# Fitting a minibinder to uridine kinase

The target is a uridine kinase from Actinomycetes, or possibly one domain of it. Its site combines a helical face, a neighboring stretch of hydrophobic strand and loop, and several arginines.

Target sequence: MAVDGPDVAGPETLARAVAERLPPLGRPAVVVPAAGFLRPASLRLEHGRIDPDARYTDWLDARALAREVLDRVGPGGPAEYLPVLWDVARDRAARAGYEPMPPRGVLLVPGPLLQGVGLAFDVVVHLRVAPAARRRRFPAEQAWELPAFDRYDDEVDPAALADAVVLADRPEHPALVLQGRFG

Starting minibinder, 68 residues: SELVMIETETILSDDGKTLTFSFLIEMDGDRTELTFTWTEDSLEITVKDLDTGEEATRTFRFPSEDDQ

A model of the two together, with the target as the first chain:
């Protein structure tokens, strides 16, 4: 399950809250934040520290997330996953080992900009923050990222692509858009 | 203070096979109740706009081979 949304919408908080509630059913949950799969700073910041096009295209190592997590827990995989690839705070390899995926476990991947990058999730929950709300809520030091989220809305249309949409803009975008090819 | 209030009651069915929990999510006056209903082989997601009362529900099946 992907929990796709900007950090100000709390995708990791929601994913961890879901994981904390699952134990009574006997289904283990694993939270693997997408933030552990960002590229090294040398690649992310090649065109400066505040380039929104780089934020959109160069930050997430989607191939590594697919290879080391999604493919490994998926059909035909070894039932294991890498919990983190890159220590962004220290800008170095995290040196984590693979961990076993529990049988019948739920994998939760929270983070921004997760759709339209070739990641195969079974379920996508999108936490929508409308453009005006994003401008109000992004911390000043992150406001340079806003064009990347505008581009995401334009090129991917994550609210239309996701399986469930939460926190929609009220006037023309209801909070409830469970639109689906499925039904 | 404007974002995300998580208040849930976790309900396990009498047979122990169905688990339901909800989140109240609020941002900028937009109030949404997100409900997850889990079984051994399915997930049901209900999203309810608490201001209009509109809701939708979608069910997903996940065989054991599709664990992620």
């Amino acid at each position: 399950m992907a929990v796709d949304g900007p950090d100000v919408a709390g995708p990791e908080t929601l994913a961890r809250a879901v994981a904390e509630r699952l134990p009574p059913l006997g289904r283990p949950a694993v939270v693997v934040p997408a933030a552990g799969f960002l590229r090294p700073a040398s690649l992310r910041l090649e065109h400066g520290r505040i380039d929104p096009d780089a934020r959109y295209t160069d930050w997430l190592d989607a191939r590594a997330l697919a290879r080391e997590v999604l493919d490994r827990v998926g059909p035909g995989g070894p039932a294991e996953y890498l919990p983190v690839l890159w220590d962004v705070a220290r800008d170095r390899a995290a040196r984590a080992g693979y961990e076993p995926m529990p049988p019948r476990g739920v994998l939760l991947v929270p983070g921004p900009l997760l759709q339209g990058v070739g990641l195969a999730f079974d379920v996508v929950v999108h936490l929508r923050v409308a453009p005006a709300a994003r401008r109000r809520r992004f911390p000043a030091e992150q406001a340079w990222e806003l064009p990347a989220f505008d581009r995401y809305d334009d090129e991917v249309d994550p609210a239309a692509l996701a399986d469930a949409v939460v926190l929609a803009d009220r006037p023309e975008h209801p909070a409830l858009v469970l639109q689906g090819r499925f039904g | 203070s404007e974002l995300v209030m998580i208040e849930t009651e976790t309900i396990l069915s009498d047979d122990g096979k169905t688990l339901t929990f909800s989140f109240l999510i609020e941002m900028d006056g937009d109030r949404t109740e997100l409900t997850f209903t889990w079984t051994e082989d399915s997930l049901e997601i209900t999203v309810k706009d608490l201001d209009t009362g509109e809701e939708a529900t979608r069910t997903f099946r996940f065989p054991s081979e599709d664990d992620q």

All structures and binding effects here come from computation, not experiment. Each design edits the best binder so far, called the working design, and replaces it only if predicted to bind better.

## The helical face and the rim

How do I6→Q and E40→T alter the interaction? Binder I6 has no steady contact, while E40's backbone hydrogen-bonds to target R27. The predicted interaction is essentially unaltered. T40 keeps the bond, which needs no particular side chain, and Q6 stays unengaged.

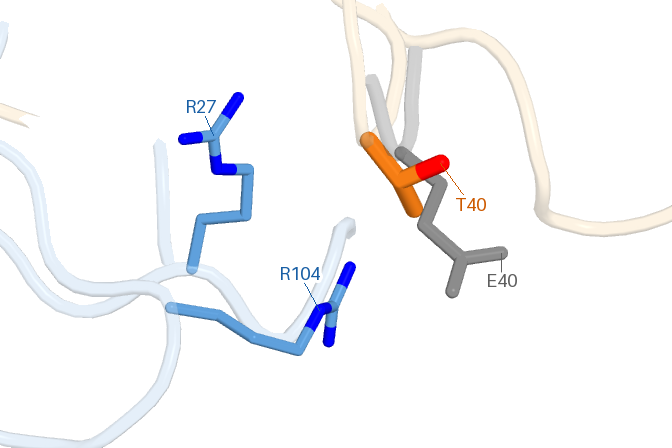
E40→T, with the old side chain gray, the new one orange, and target R27 and R104 blue. Each close-up shows one of several predicted models, with close polar atoms joined by dashes; the text follows the consensus of the predictions, so the two can differ.

Is the binder expected to attach better after F23→W and L34→G? F23 lies against target L14, A17, V18 and R21, and L34 against L14 and V166. No, predicted attachment is far poorer. The binder cannot be placed reliably, so there are no contacts to compare. Tryptophan may crowd the helix, or glycine may leave a hole and loosen its strand.

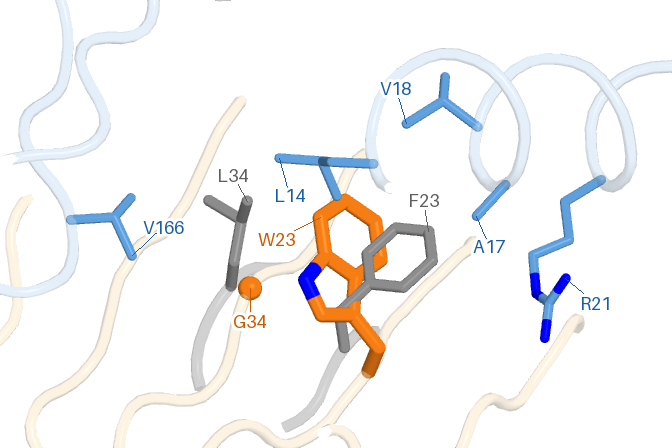
F23→W and L34→G laid onto the earlier pose, beside target L14, V18 and V166.

Which is predicted to bind more strongly, the working design or one with F23→V and T32→V? F23 covers the target helix, and T32 touches target V166. The working design is predicted to be stronger. V32 adds target L176, but V23 reaches only L14, suggesting that valine is too short to cover the helix.

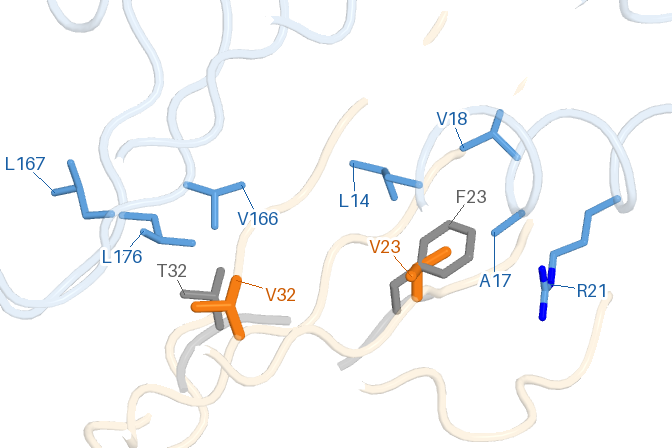
F23→V and T32→V with target L14, V18, V166 and L176.

What do K17→Q, D30→A and E65→D do to computed affinity? D30 rests on target R170, while K17 and E65 graze target L25 and P75, respectively. Predicted affinity stays about level. A30 only brushes target L167 and A168, and binder T32 gains a hydrogen bond to L167's backbone, perhaps an even trade.

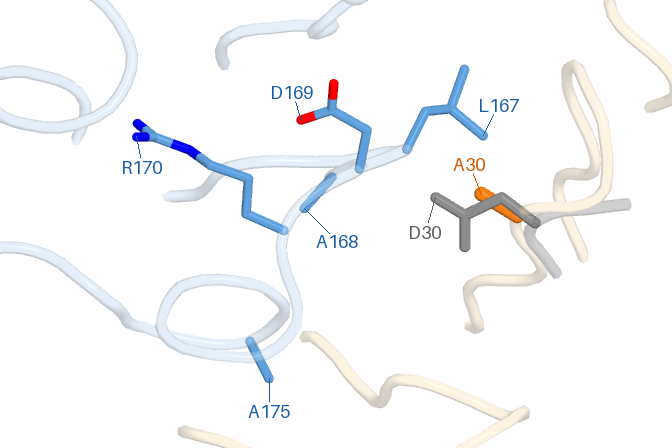
D30→A near target L167, A168 and R170.

How do T8→V and D66→L affect the interaction? T8 has no lasting partner, and D66 skims target P75 and D122. The modelled interaction is much the same. V8 grazes target R21 and L66 finds no steady contact, so both positions seem peripheral.

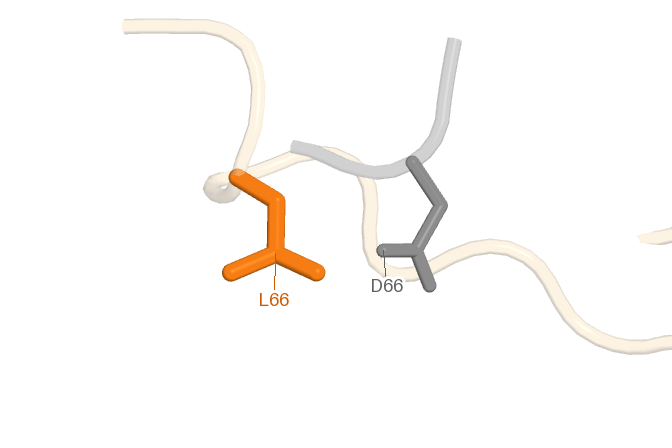
D66→L, with the old binder laid onto the new pose.

Is modelled attachment better with F21→A and R58→K? Binder F21 sits against target V18, R21 and L22, while R58 forms a salt bridge with target D163 and touches F182. No, the binder is predicted to attach less well. K58 keeps the bridge, but A21 reaches only target R21, and binder L19 loses target L22. Thinner hydrophobic coverage is plausibly the cause, though neither edit is isolated.

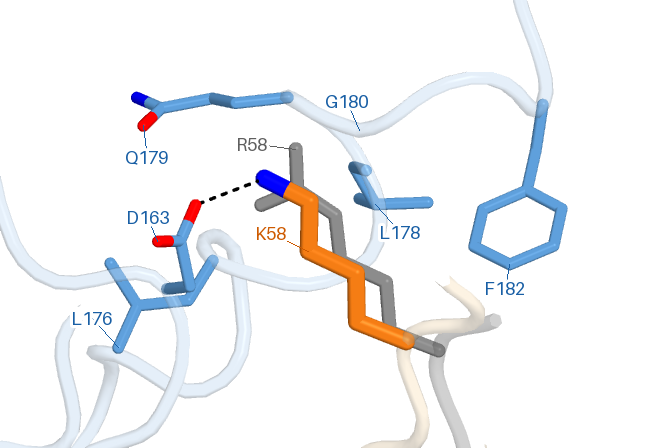
R58→K with target D163, L178 and F182.

## Around target L167 and R137

Which is expected to be stronger, the working design or one with D30→F and T32→N? The old residues touch target R170 and V166, respectively. The variant is predicted to bind more strongly and becomes the working design. F30 lies against target L167 and D169, while N32 touches V166 and L167 and hydrogen-bonds to L167's backbone. Either edit could help: a ring can bury nonpolar surface, and an amide can satisfy exposed backbone.

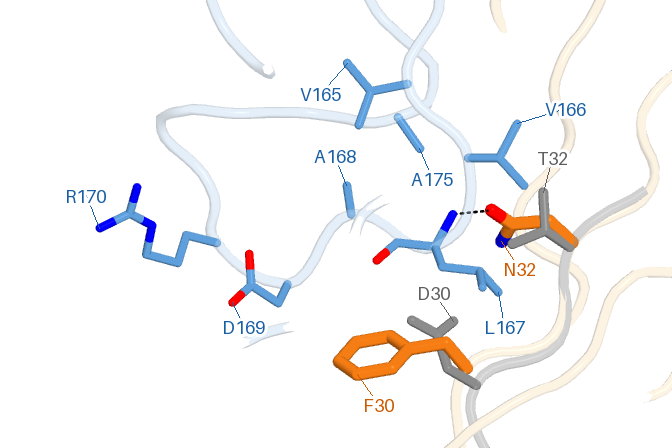
D30→F and T32→N along target V166, L167 and D169.

What happens to modelled affinity with M27→D and K48→R? M27 nestles among target V129, R137 and L167, and K48 has no steady contact. Predicted affinity falls. D27 forms a salt bridge with target R137 but loses V129, and binder D28 loses its own bridge to R137. The new charge pair may merely replace an existing one, at some cost in packing.

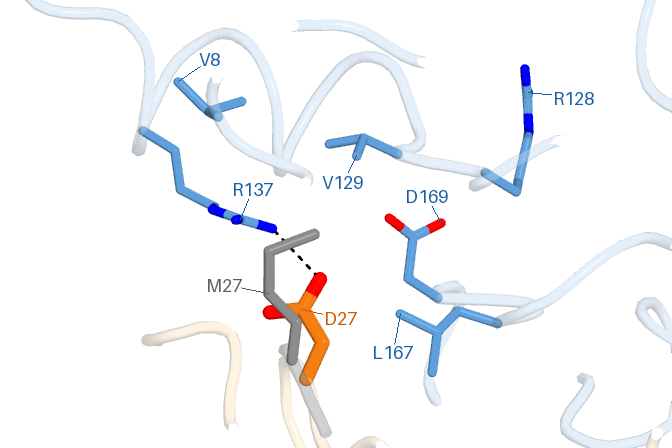
M27→D among target V129, R137 and L167.

How do M27→N, F30→V and R58→K change the interaction? M27 has those same partners, F30 covers target L167 and D169, and R58 meets target D163 and L178. The computed interaction is diminished. N27 hydrogen-bonds to target R137 and A168's backbone, V30 touches D169 and R170, and K58 keeps the D163 bridge. Binder positions 25, 27 and 30 all stop packing against target L167, which may outweigh the new bonds.

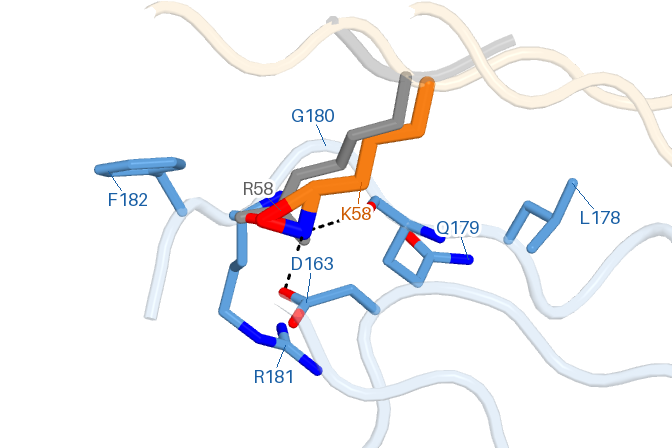
R58→K beside target D163 and L178.

## The hydrophobic patch and its borders

Is the binder expected to hold on better with K17→Y and I25→S? K17 brushes target L25, while binder I25 contacts target L14, V166 and L167. No, it is predicted to attach far less well, and no dependable bound arrangement emerges. A small polar serine probably suits that greasy patch poorly, though tyrosine could contribute.

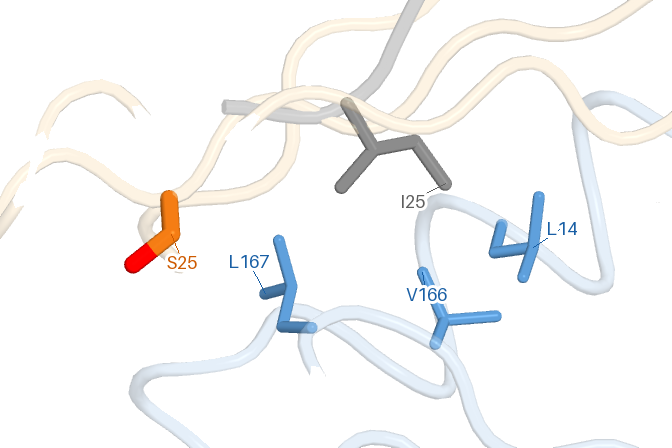
I25→S laid onto the earlier pose, with target L14, V166 and L167.

How does a design with F36→M and F60→W rank against the working design? F36 touches target M1 and V18, and F60 touches V123 and D163. Their predicted binding looks equivalent. Both replacements keep those partners, although binder W38 loses target L25. These positions appear to accept other large hydrophobic side chains.

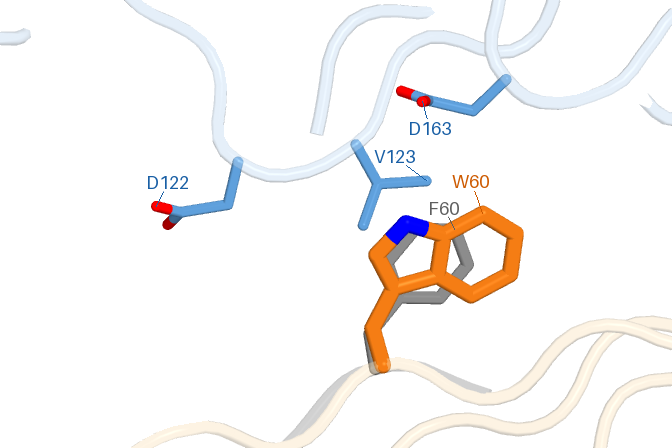
F60→W beside target D122, V123 and D163.

What do L3→D, F23→D and F60→W do to computed affinity? L3 touches target A9, F23 covers L14, A17 and V18, and F60 meets V123 and D163. They reduce predicted affinity. D3 disengages, while W60 keeps its partners. D23 retains target L14 and forms a salt bridge with R21, but gives up A17 and V18. The charge pair apparently cannot repay the packing lost at binder positions 3 and 23.

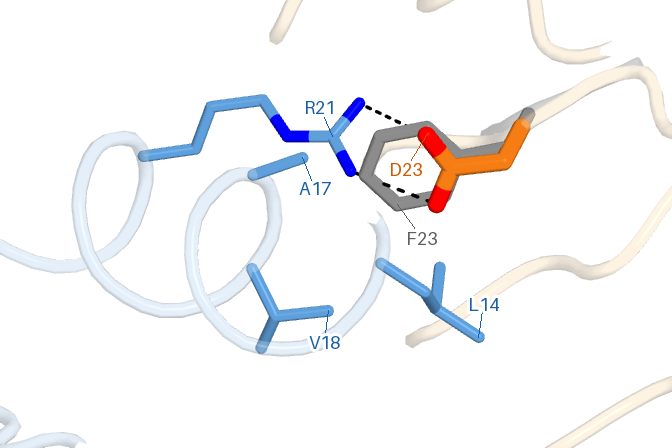
F23→D facing target L14, A17, V18 and R21.

How does the interaction respond to I25→V and D49→P? I25 spans target L14, V166 and L167, whereas D49 has no regular partner. The modelled interaction weakens. Neither new residue makes steady contact, and binder F23 and M27 lose some packing. Valine may fall short of the patch, or proline may distort its strand.

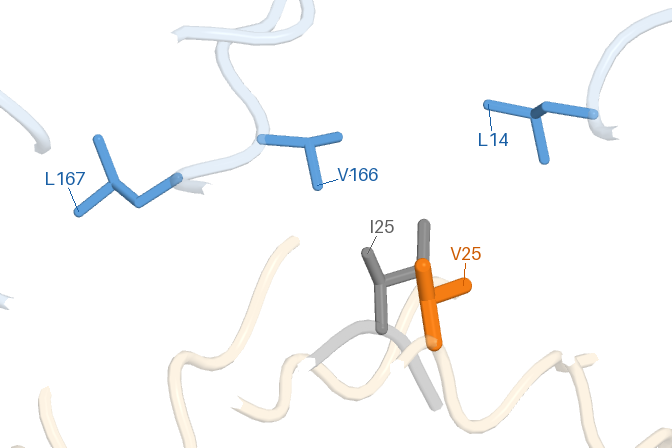
I25→V opposite target L14, V166 and L167.

Does modelled attachment improve with T10→N and F21→L? T10 grazes target R21, and binder F21 contacts target V18, R21 and L22. Yes, predicted attachment is better, and both edits join the working design. N10 still only grazes target R21, while binder L21 keeps target V18 and R21. Leucine thus reaches V18 where alanine does not, but the contacts leave its advantage over phenylalanine unexplained, and N10 may contribute.

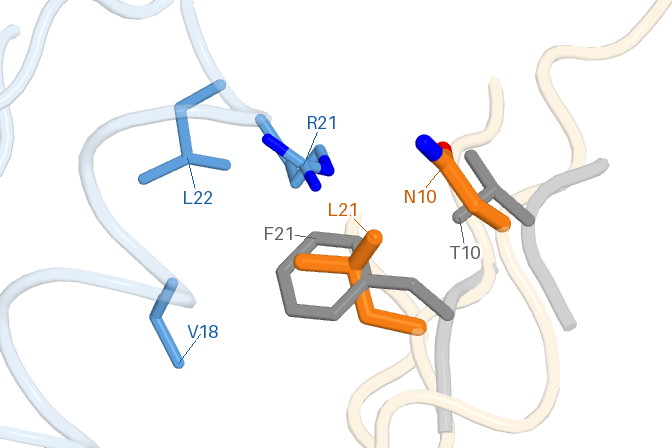
F21→L and T10→N beside target V18, R21 and L22.

## The binder's N-terminus and the target's arginines

Which has the stronger computed binding, the working design or one with V4→T, M27→D and W38→F? V4 has no steady contact, M27 leans on target R137, and W38 covers target V18, L22 and L25. The variant is predicted to be stronger, so all three edits carry forward.

T4 stays unengaged, F38 keeps the same partners, and D27 forms a salt bridge with target R137. Binder S1 and L3 gain backbone-to-backbone hydrogen bonds with target R137 and V8, respectively, and binder E2 settles against V8. This anchoring may explain the gain, though no single edit can be credited. Since M27→D also appears in an earlier losing design, its value may depend on its company.

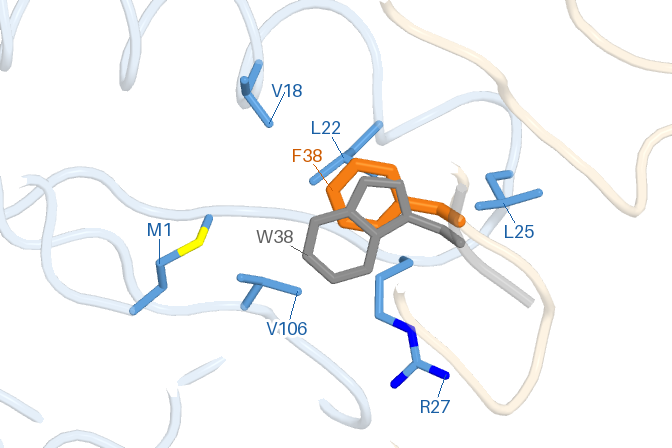
W38→F among target V18, L22 and L25.

Where does computed affinity go with E2→D and N10→D? E2 touches target V8 and hydrogen-bonds through its backbone to R137, while N10 now rests on target R21. Predicted affinity drops. D10 adds a salt bridge to R21, but D2 only skims R137, and binder S1 loses its backbone pairing there. A loosened N-terminus may cost more than the bridge gains.

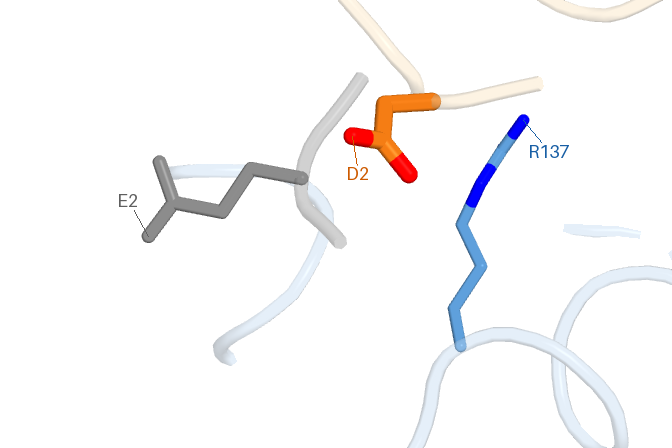
E2→D near target R137, with the old binder laid onto the new pose.

How do E2→R and L12→E alter the interaction? E2 engages target V8 and R137, and L12 lies against target P24 and L25. The predicted interaction is greatly diminished. R2 and E12 merely brush target R137 and P24, respectively, and binder S1 and L3 lose contacts. The N-terminus again seems loosened, perhaps by repulsion between arginines, while glutamate probably suits the nonpolar patch poorly.

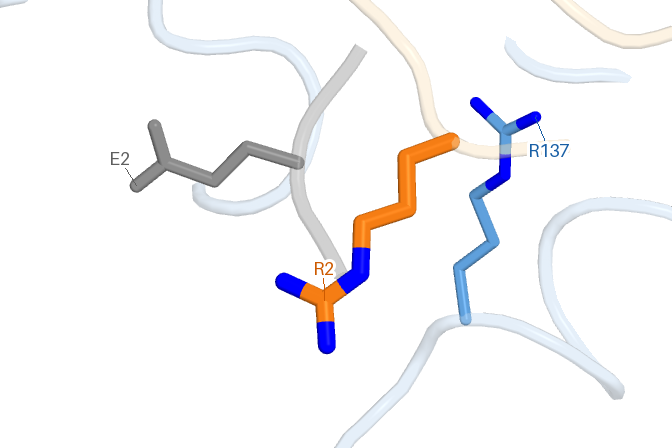
E2→R near target R137, with the old binder laid onto the new pose.

## What this target wants

The best design carries V4→T, T10→N, F21→L, M27→D, D30→F, T32→N and W38→F. It is predicted to bind far better than the start, with a confidently modelled interface.

Final sequence: SELTMIETENILSDDGKTLTLSFLIEDDGFRNELTFTFTEDSLEITVKDLDTGEEATRTFRFPSEDDQ

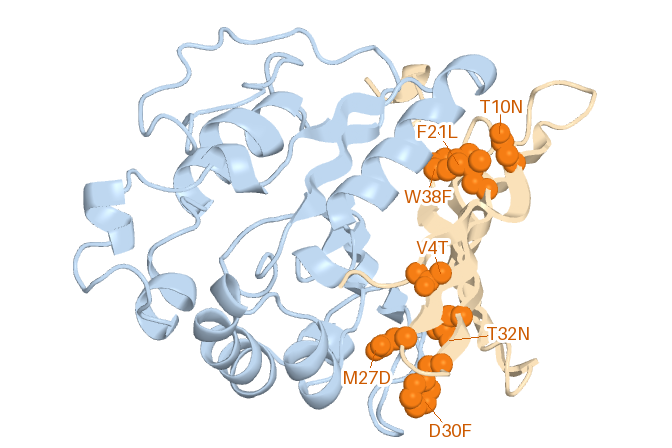
The final complex, with the target pale blue, the binder pale orange, and side chains that differ from the start as orange spheres.

The predictions favor a hydrophobic sheet face. Binder L21, F23 and F38 cover the target's helical side, with L12 at its end, while I25 and L34 meet the patch around target V166. Binder positions 36 and 60 tolerate other bulky nonpolar residues.

Around that core, they favor well-placed polar contacts: binder N32, introduced alongside F30, bonding to target L167's backbone; acidic D27 and D28 near target R137; a positive residue at 58 facing target D163; and an N-terminus, with E2 and L3 intact, lying against target V8 and R137.

They disfavor small or polar residues at binder positions 23 and 25, and salt bridges gained at the expense of packing or backbone bonds. Because every design combines edits, these preferences for individual positions remain inferences.